Reading a nanobody interface through its variants

The surface this nanobody covers is one face of a helix, together with the neighbouring loop and strands, on a DUF302 domain-containing protein from Gammaproteobacteria. Every structure and outcome here is a computer prediction, with no experiment behind it.

Target, possibly one domain of the protein: MYCVMTTEKTFEQACEALSITVTSIPFGVLHIHDLGATLRSKGFDFAEECRVFEVCGPGDASRVLAADMRLNMALPCRISVFTEQGQVKIGMIEPVYLLSCLTDDAAIQTVAAEVQAKLTRAIEQAAQ

Starting nanobody: QVQLQESGGGLVQPGGSLRLSCAASGSTSSIYAIGWYRQVPGKERELVATIFKSGYTHFADSARGRFTISRGNAKNTVYLQMNNLKPEDTAVYYCWSSKDETFLDQTWGQGTQVTVSS

Predicted starting complex, target first:
Amino acid sequence: MYCVMTTEKTFEQACEALSITVTSIPFGVLHIHDLGATLRSKGFDFAEECRVFEVCGPGDASRVLAADMRLNMALPCRISVFTEQGQVKIGMIEPVYLLSCLTDDAAIQTVAAEVQAKLTRAIEQAAQ
Amino acid sequence: QVQLQESGGGLVQPGGSLRLSCAASGSTSSIYAIGWYRQVPGKERELVATIFKSGYTHFADSARGRFTISRGNAKNTVYLQMNNLKPEDTAVYYCWSSKDETFLDQTWGQGTQVTVSS
């Protein structure tokens, strides 16, 4: 269900590492949400760091949307860098798990597995 | 806007060293990542090394252990020190930069030729 790895890198270095490893597989980083900073700016007492990377492999996205356009609502993939219990972590909800909740289409499940393999490698490399 | 100018390319014997320079000008405070790609004619550009705003450095497998990347004291110049050069390192080397983590808006230099030959 979750793919989460702990890193010895600082939070900012983990974000930098993720950005380059995602683009090297290659995927695009479409947008980054700094949820931690946003919550603090709104006055909430939120001590942790949390950045959410929206990532996309355009060829993989094209294959999914050609088969079922409604799946746009589950895209793009998201990888988070966050802190908890004094550790820096990098993780995602597994694409195979997420899309299996939405469809039984074998072609889409095949794309989800390919994407999961690529993103898992990017997370592993960023965490090293 | 950021402008990038490479220098330091040339002809070198196998096992030799070269130091490439990339001078950045313009809106250099906006640089999130800066580094080097290389290209052999007929092939796609490939990443060599990157240095980030935090000082974190990343190297392609082909460069790791032989190349280092650093900033000059003024932080507007980035150096690629290439040691133990091999004929397969022969390429045009391009400096590049990005203003953010998305790498969608990249700036490229003109390129400098590195030739490793007896």

Residues are numbered sequentially along each chain, without an antibody numbering scheme. At the outset, the binder's CDR1 and CDR2 loops lie along the target helix around Glu16 and Ile20, while CDR3 reaches Ser19, Thr23, Val29 and Ile32. Each variant is built on and compared with the reference, the best design so far. Replacements are always in the binder.

Q: What happens with T50I/F52L, both in CDR2?

A: Predicted binding is greatly reduced, and no reliable complex emerges. In the reference, binder Thr50 grazes target Ile20, and Phe52 rests on Glu16 and Ile20. Leucine may cover that patch less well than a flat ring, but Ile50 could also be responsible.

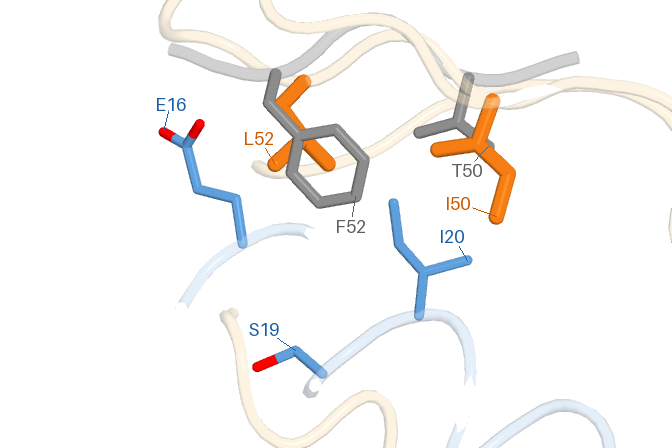
T50I/F52L near target Glu16, Ser19 and Ile20, with old side chains gray, new ones orange and target residues blue. Only one of the repeated predictions is pictured each time, with dashes for its possible hydrogen bonds; the text counts only contacts that most of the models share.

Q: How does F52H/F103Y, in CDR2 and CDR3, fare?

A: It is far inferior by the score, with no trustworthy placement. Both original rings touch target Ile20, and binder Phe103 also meets Ser19 and Thr23. Each replacement adds polarity beside a greasy side chain, a plausible cost, though their effects cannot be separated.

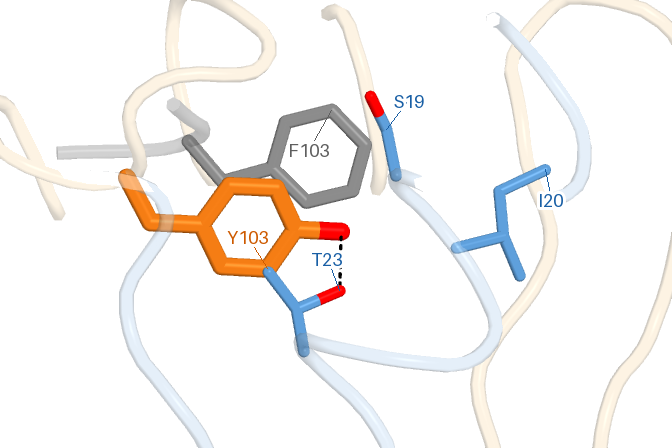
F103Y beside target Ser19, Ile20 and Thr23.

Q: Suppose Y32F/F52Y removes a hydroxyl from CDR1 and adds one to CDR2?

A: The modelled interaction gets much weaker, and the binder's position becomes uncertain. Binder Tyr32 and Phe52 both lean on target Glu16 in the reference. Position 52 may lack room for a hydroxyl, but this pair cannot establish that.

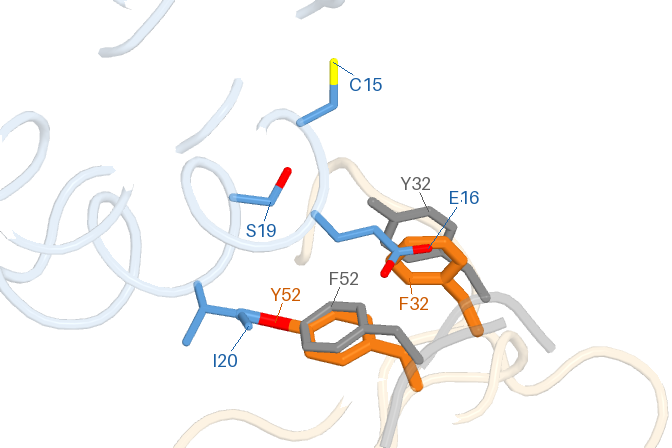
Y32F/F52Y with target Cys15, Glu16, Ser19 and Ile20.

Q: What does Y56Q do in CDR2?

A: Predicted binding is essentially unchanged. Binder Tyr56 lies across target Lys9, Gln13, Glu16 and Ala17. Glutamine keeps to Gln13 and hydrogen-bonds to its backbone and to Glu16, while binder Ser54 loses its backbone bond to Glu16. Gains and losses seem to cancel, and the reference stands.

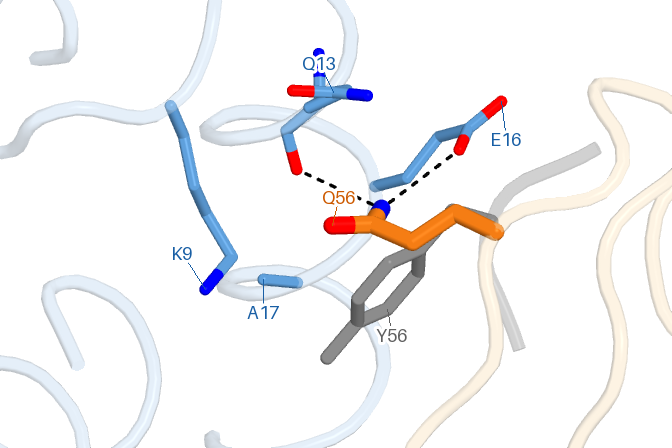
Y56Q among target Lys9, Gln13, Glu16 and Ala17.

Q: And Y56H at the same position?

A: Predicted binding is improved, and this variant becomes the reference. Histidine retains tyrosine's packing on target Lys9, Gln13 and Glu16 and adds a hydrogen bond to Glu16. Combining a ring with that bond probably suits this polar patch. In the binder's framework, Leu47 gains contact with target Ser24 and Arg64 bonds to Gln128, although binder Tyr32 and the Ser54 backbone loosen from Glu16.

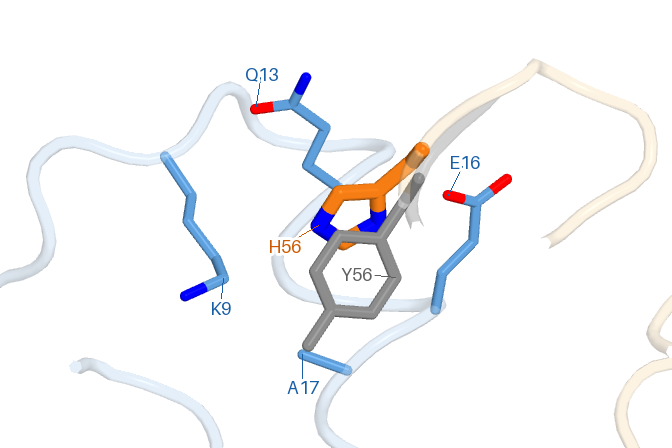
Y56H facing target Lys9, Gln13, Glu16 and Ala17.

Q: What comes of H58F/E101M, in CDR2 and CDR3?

A: The score is about level, so neither is kept. Binder His58 touches target Ile20, and phenylalanine extends this to Ala17, Thr21 and Gln125. Binder Glu101 meets target Ile32 and makes a backbone hydrogen bond to Ser19; methionine loses that bond but adds Cys15 and Phe53. Broader contact brings no net gain here.

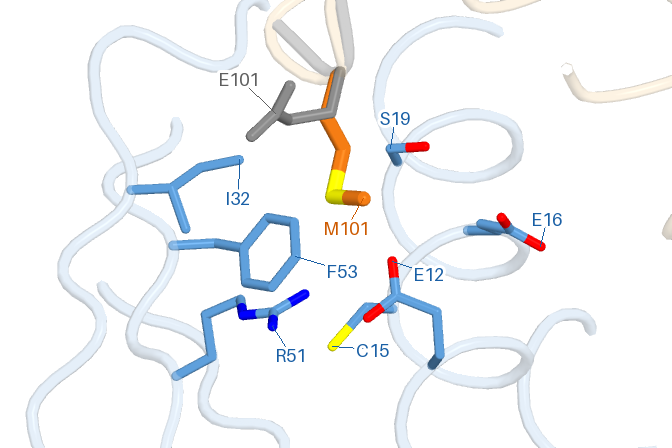
E101M with target Cys15, Ser19, Ile32 and Phe53 among the surrounding residues.

Q: How about Y32P in CDR1?

A: The variant is predicted to bind far more weakly, without a dependable pose. Binder Tyr32 now only brushes target Glu16, so lost contact explains little. Proline restricts the backbone and removes a ring that may support the loop.

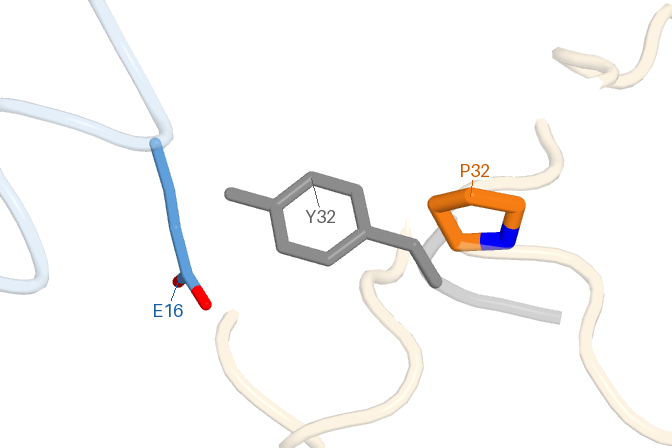
Y32P next to target Glu16.

Q: Where does S54R/E101M, in CDR2 and CDR3, lead?

A: Predicted binding drops sharply, and no convincing complex forms. Binder Ser54 hydrogen-bonds to target Glu16 in the reference. Since Met101 is tolerated alongside Phe58, suspicion falls on arginine, which may be too bulky despite a charge complementary to Glu16.

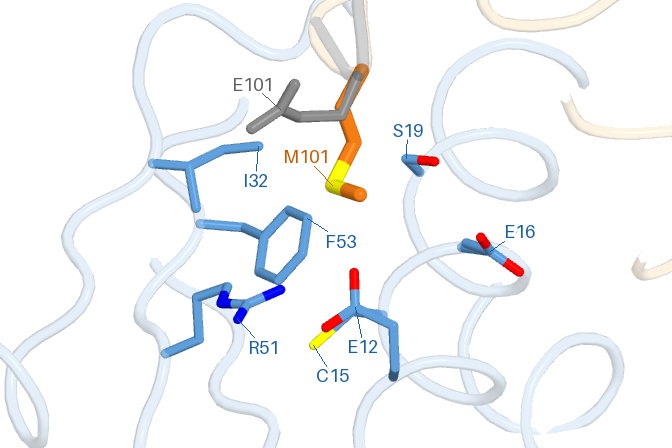
E101M shown against target residues including Cys15, Ile32 and Phe53.

Q: What is the effect of F52A/F103N?

A: The modelled interaction is much weaker, and its geometry is unreliable. The binder gives up both phenylalanines that rest on target Ile20. Alanine and asparagine probably leave that side chain poorly covered, though either replacement could dominate.

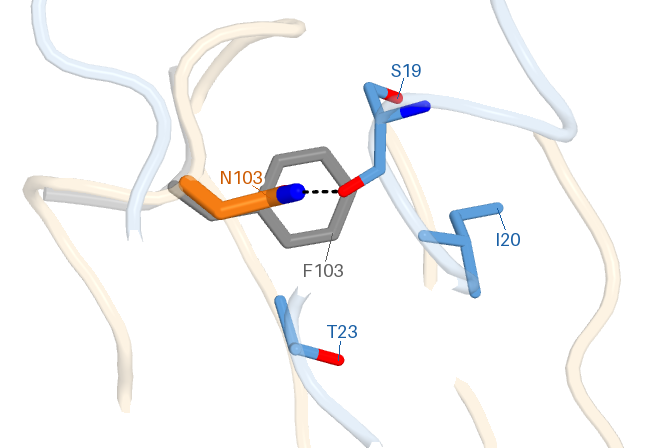
F103N near target Ser19, Ile20 and Thr23.

Q: What if CDR1 takes Y32R?

A: This is far inferior by the score, with no credible docking. The binder tyrosine's faint contact with target Glu16 hardly accounts for it. Taken with proline, the result suggests that the ring has a structural role that a positive charge cannot fill.

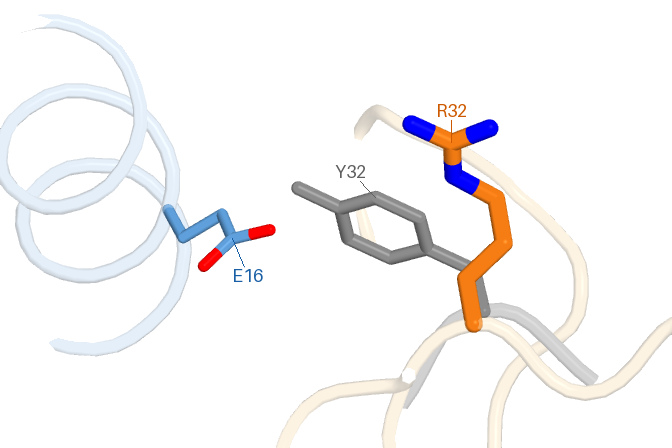
Y32R alongside target Glu16.

Q: What follows from reversing a CDR3 charge with E101K?

A: Predicted binding stays about the same, and the reference is retained. Lysine preserves glutamate's backbone bond to target Ser19 and its packing on Ile32, while bringing a like charge near Arg51. Charge apparently matters little at this position.

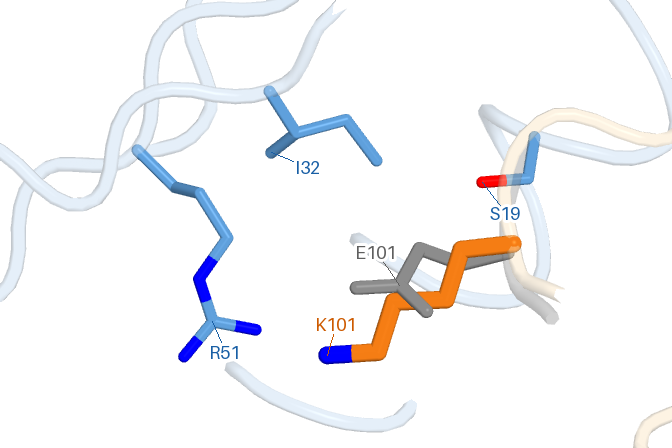
E101K amid target Ser19, Ile32 and Arg51.

Q: How does H56L compare in CDR2?

A: Predicted binding is reduced. Leucine covers the same target residues as histidine, plus Ala17, but cannot hydrogen-bond to Glu16. Some contacts return elsewhere, while binder Arg64 leaves target Gln128 and Trp96 leaves Ile20. Packing alone seems insufficient to match histidine.

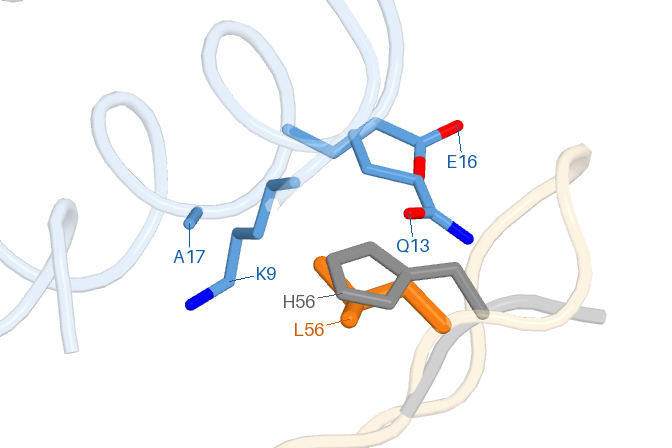
H56L against target Lys9, Gln13, Glu16 and Ala17.

Q: What do we get from S98Q/F103N, both in CDR3?

A: The modelled interaction gets much stronger, and both replacements enter the reference. Binder Ser98 has no lasting contact, whereas the longer glutamine hydrogen-bonds to target Ser19 and Thr23. Asn103 trades phenylalanine's packing on Ser19 and Ile20 for contact with Gly28 and Val29. It hydrogen-bonds to Thr23 and the backbones of Phe27 and Val29, and its own backbone pairs with that of Val29.

Amides plausibly suit these exposed hydroxyl and backbone groups, though neither replacement is isolated. The earlier F52A/F103N result may therefore reflect Ala52, or a need for Gln98.

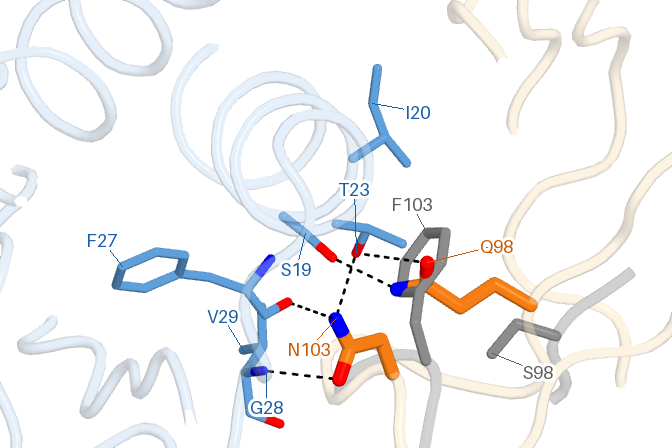
S98Q/F103N with target Ser19, Ile20, Thr23, Phe27, Gly28 and Val29.

Q: What does Y32F/E101M, in CDR1 and CDR3, bring?

A: This variant is predicted to bind more tightly and becomes the reference. Binder Phe32 settles on target Glu16 and Ser19, which tyrosine only skims. Met101 keeps the Ser19 backbone bond and Ile32 contact while adding Cys15, Glu16 and Phe53. A flexible nonpolar chain seems suited to that largely hydrophobic patch, but the credit belongs to the pair.

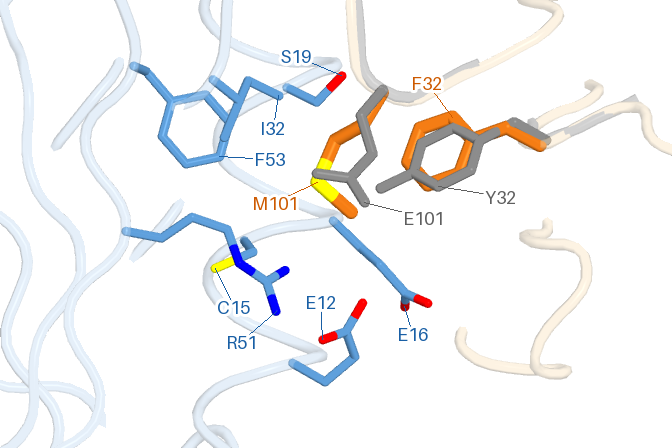
Y32F/E101M with target residues including Cys15, Glu16, Ser19, Ile32 and Phe53.

Q: What about F32I/F52I, in CDR1 and CDR2?

A: Predicted binding falls steeply, leaving no well-defined arrangement. The two binder rings cover target Glu16, Ser19 and Ile20 between them. Isoleucine is also hydrophobic, so its branched shape is the likelier problem, at one position or both.

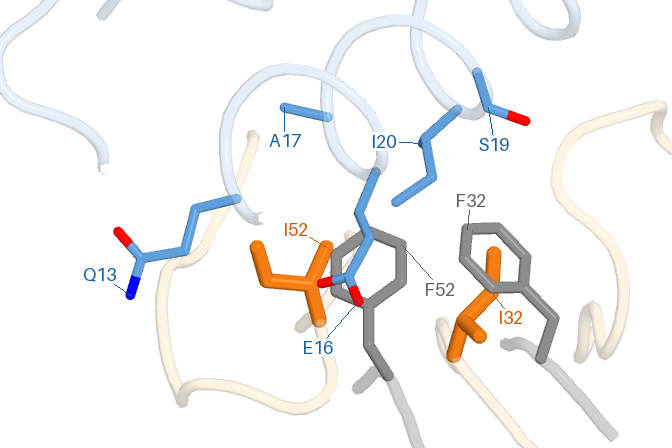
F32I/F52I along target Gln13, Glu16, Ala17, Ser19 and Ile20.

Q: And F32Y/F52H at those positions?

A: The modelled interaction becomes far weaker. Binder His52 still touches target Glu16 and Ile20, but Tyr32 scarcely reaches Glu16 and Ser19, and His56 loses its packing on Lys9 and Glu16. More polar rings may seat less well, although the contacts only partly explain so large a drop.

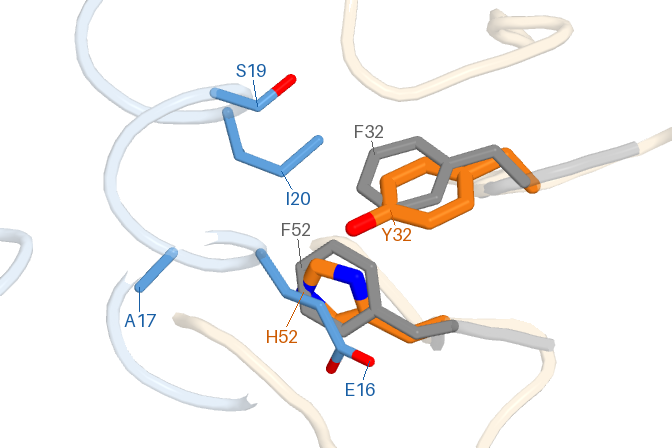
F32Y/F52H by target Glu16, Ala17, Ser19 and Ile20.

Q: What happens when H56Y restores the starting residue?

A: The variant is predicted to bind much more weakly. Tyrosine keeps target Lys9 and Gln13 but loses histidine's packing and hydrogen bond with Glu16. Binder Phe32 and Gln98 also let go of target Ser19, and His58 of Ile20, suggesting that the larger ring shifts the wider interface.

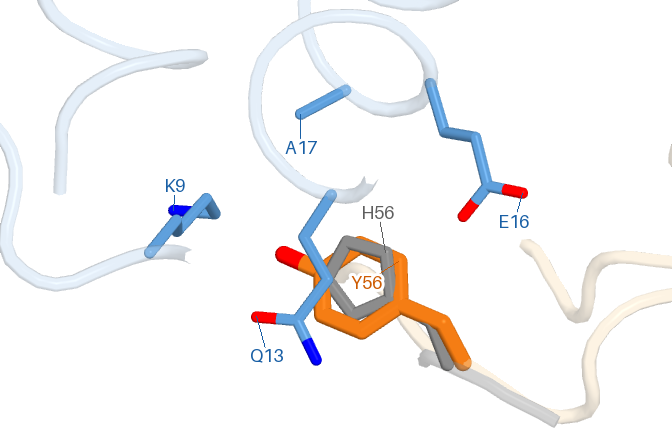
H56Y close to target Lys9, Gln13, Glu16 and Ala17.

The best design overall carries Y32F/Y56H/S98Q/E101M/F103N. Its interface is modelled with confidence, and its predicted binding is greatly improved over the start.

Final nanobody: QVQLQESGGGLVQPGGSLRLSCAASGSTSSIFAIGWYRQVPGKERELVATIFKSGHTHFADSARGRFTISRGNAKNTVYLQMNNLKPEDTAVYYCWSQKDMTNLDQTWGQGTQVTVSS

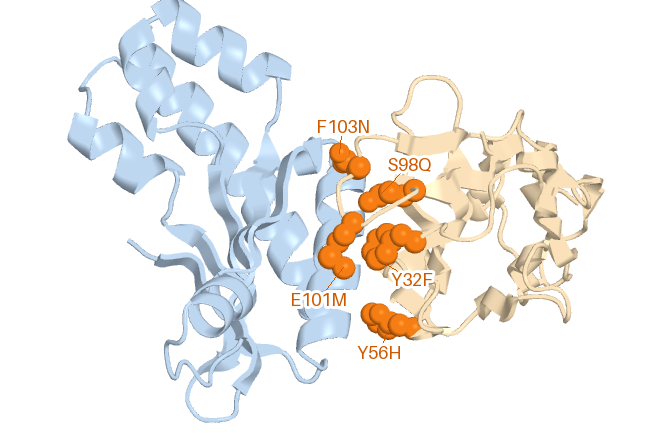
The whole final complex, with the target pale blue, the binder pale orange and side chains that differ from the start as orange spheres.

So what does this target want? The predictions favor nonpolar cover over target Ile20, from binder Phe52 with help from Thr50, His58 and Trp96. Around target Glu16, they favor a small hydrogen-bonding side chain at binder position 54, a compact polar ring at 56 and an aromatic ring at 32. In CDR3, they favor the amide pair Gln98 and Asn103 for target Ser19, Thr23 and the backbone of Phe27 and Val29. Binder Met101, together with Phe32, is favored for reaching target Cys15, Ile32 and Phe53.

They disfavor proline or arginine at binder position 32, leucine or tyrosine in place of His56, and probably arginine at 54. Every variant that replaces Phe52 has far weaker predicted binding, so that ring is best kept, although it is never changed alone.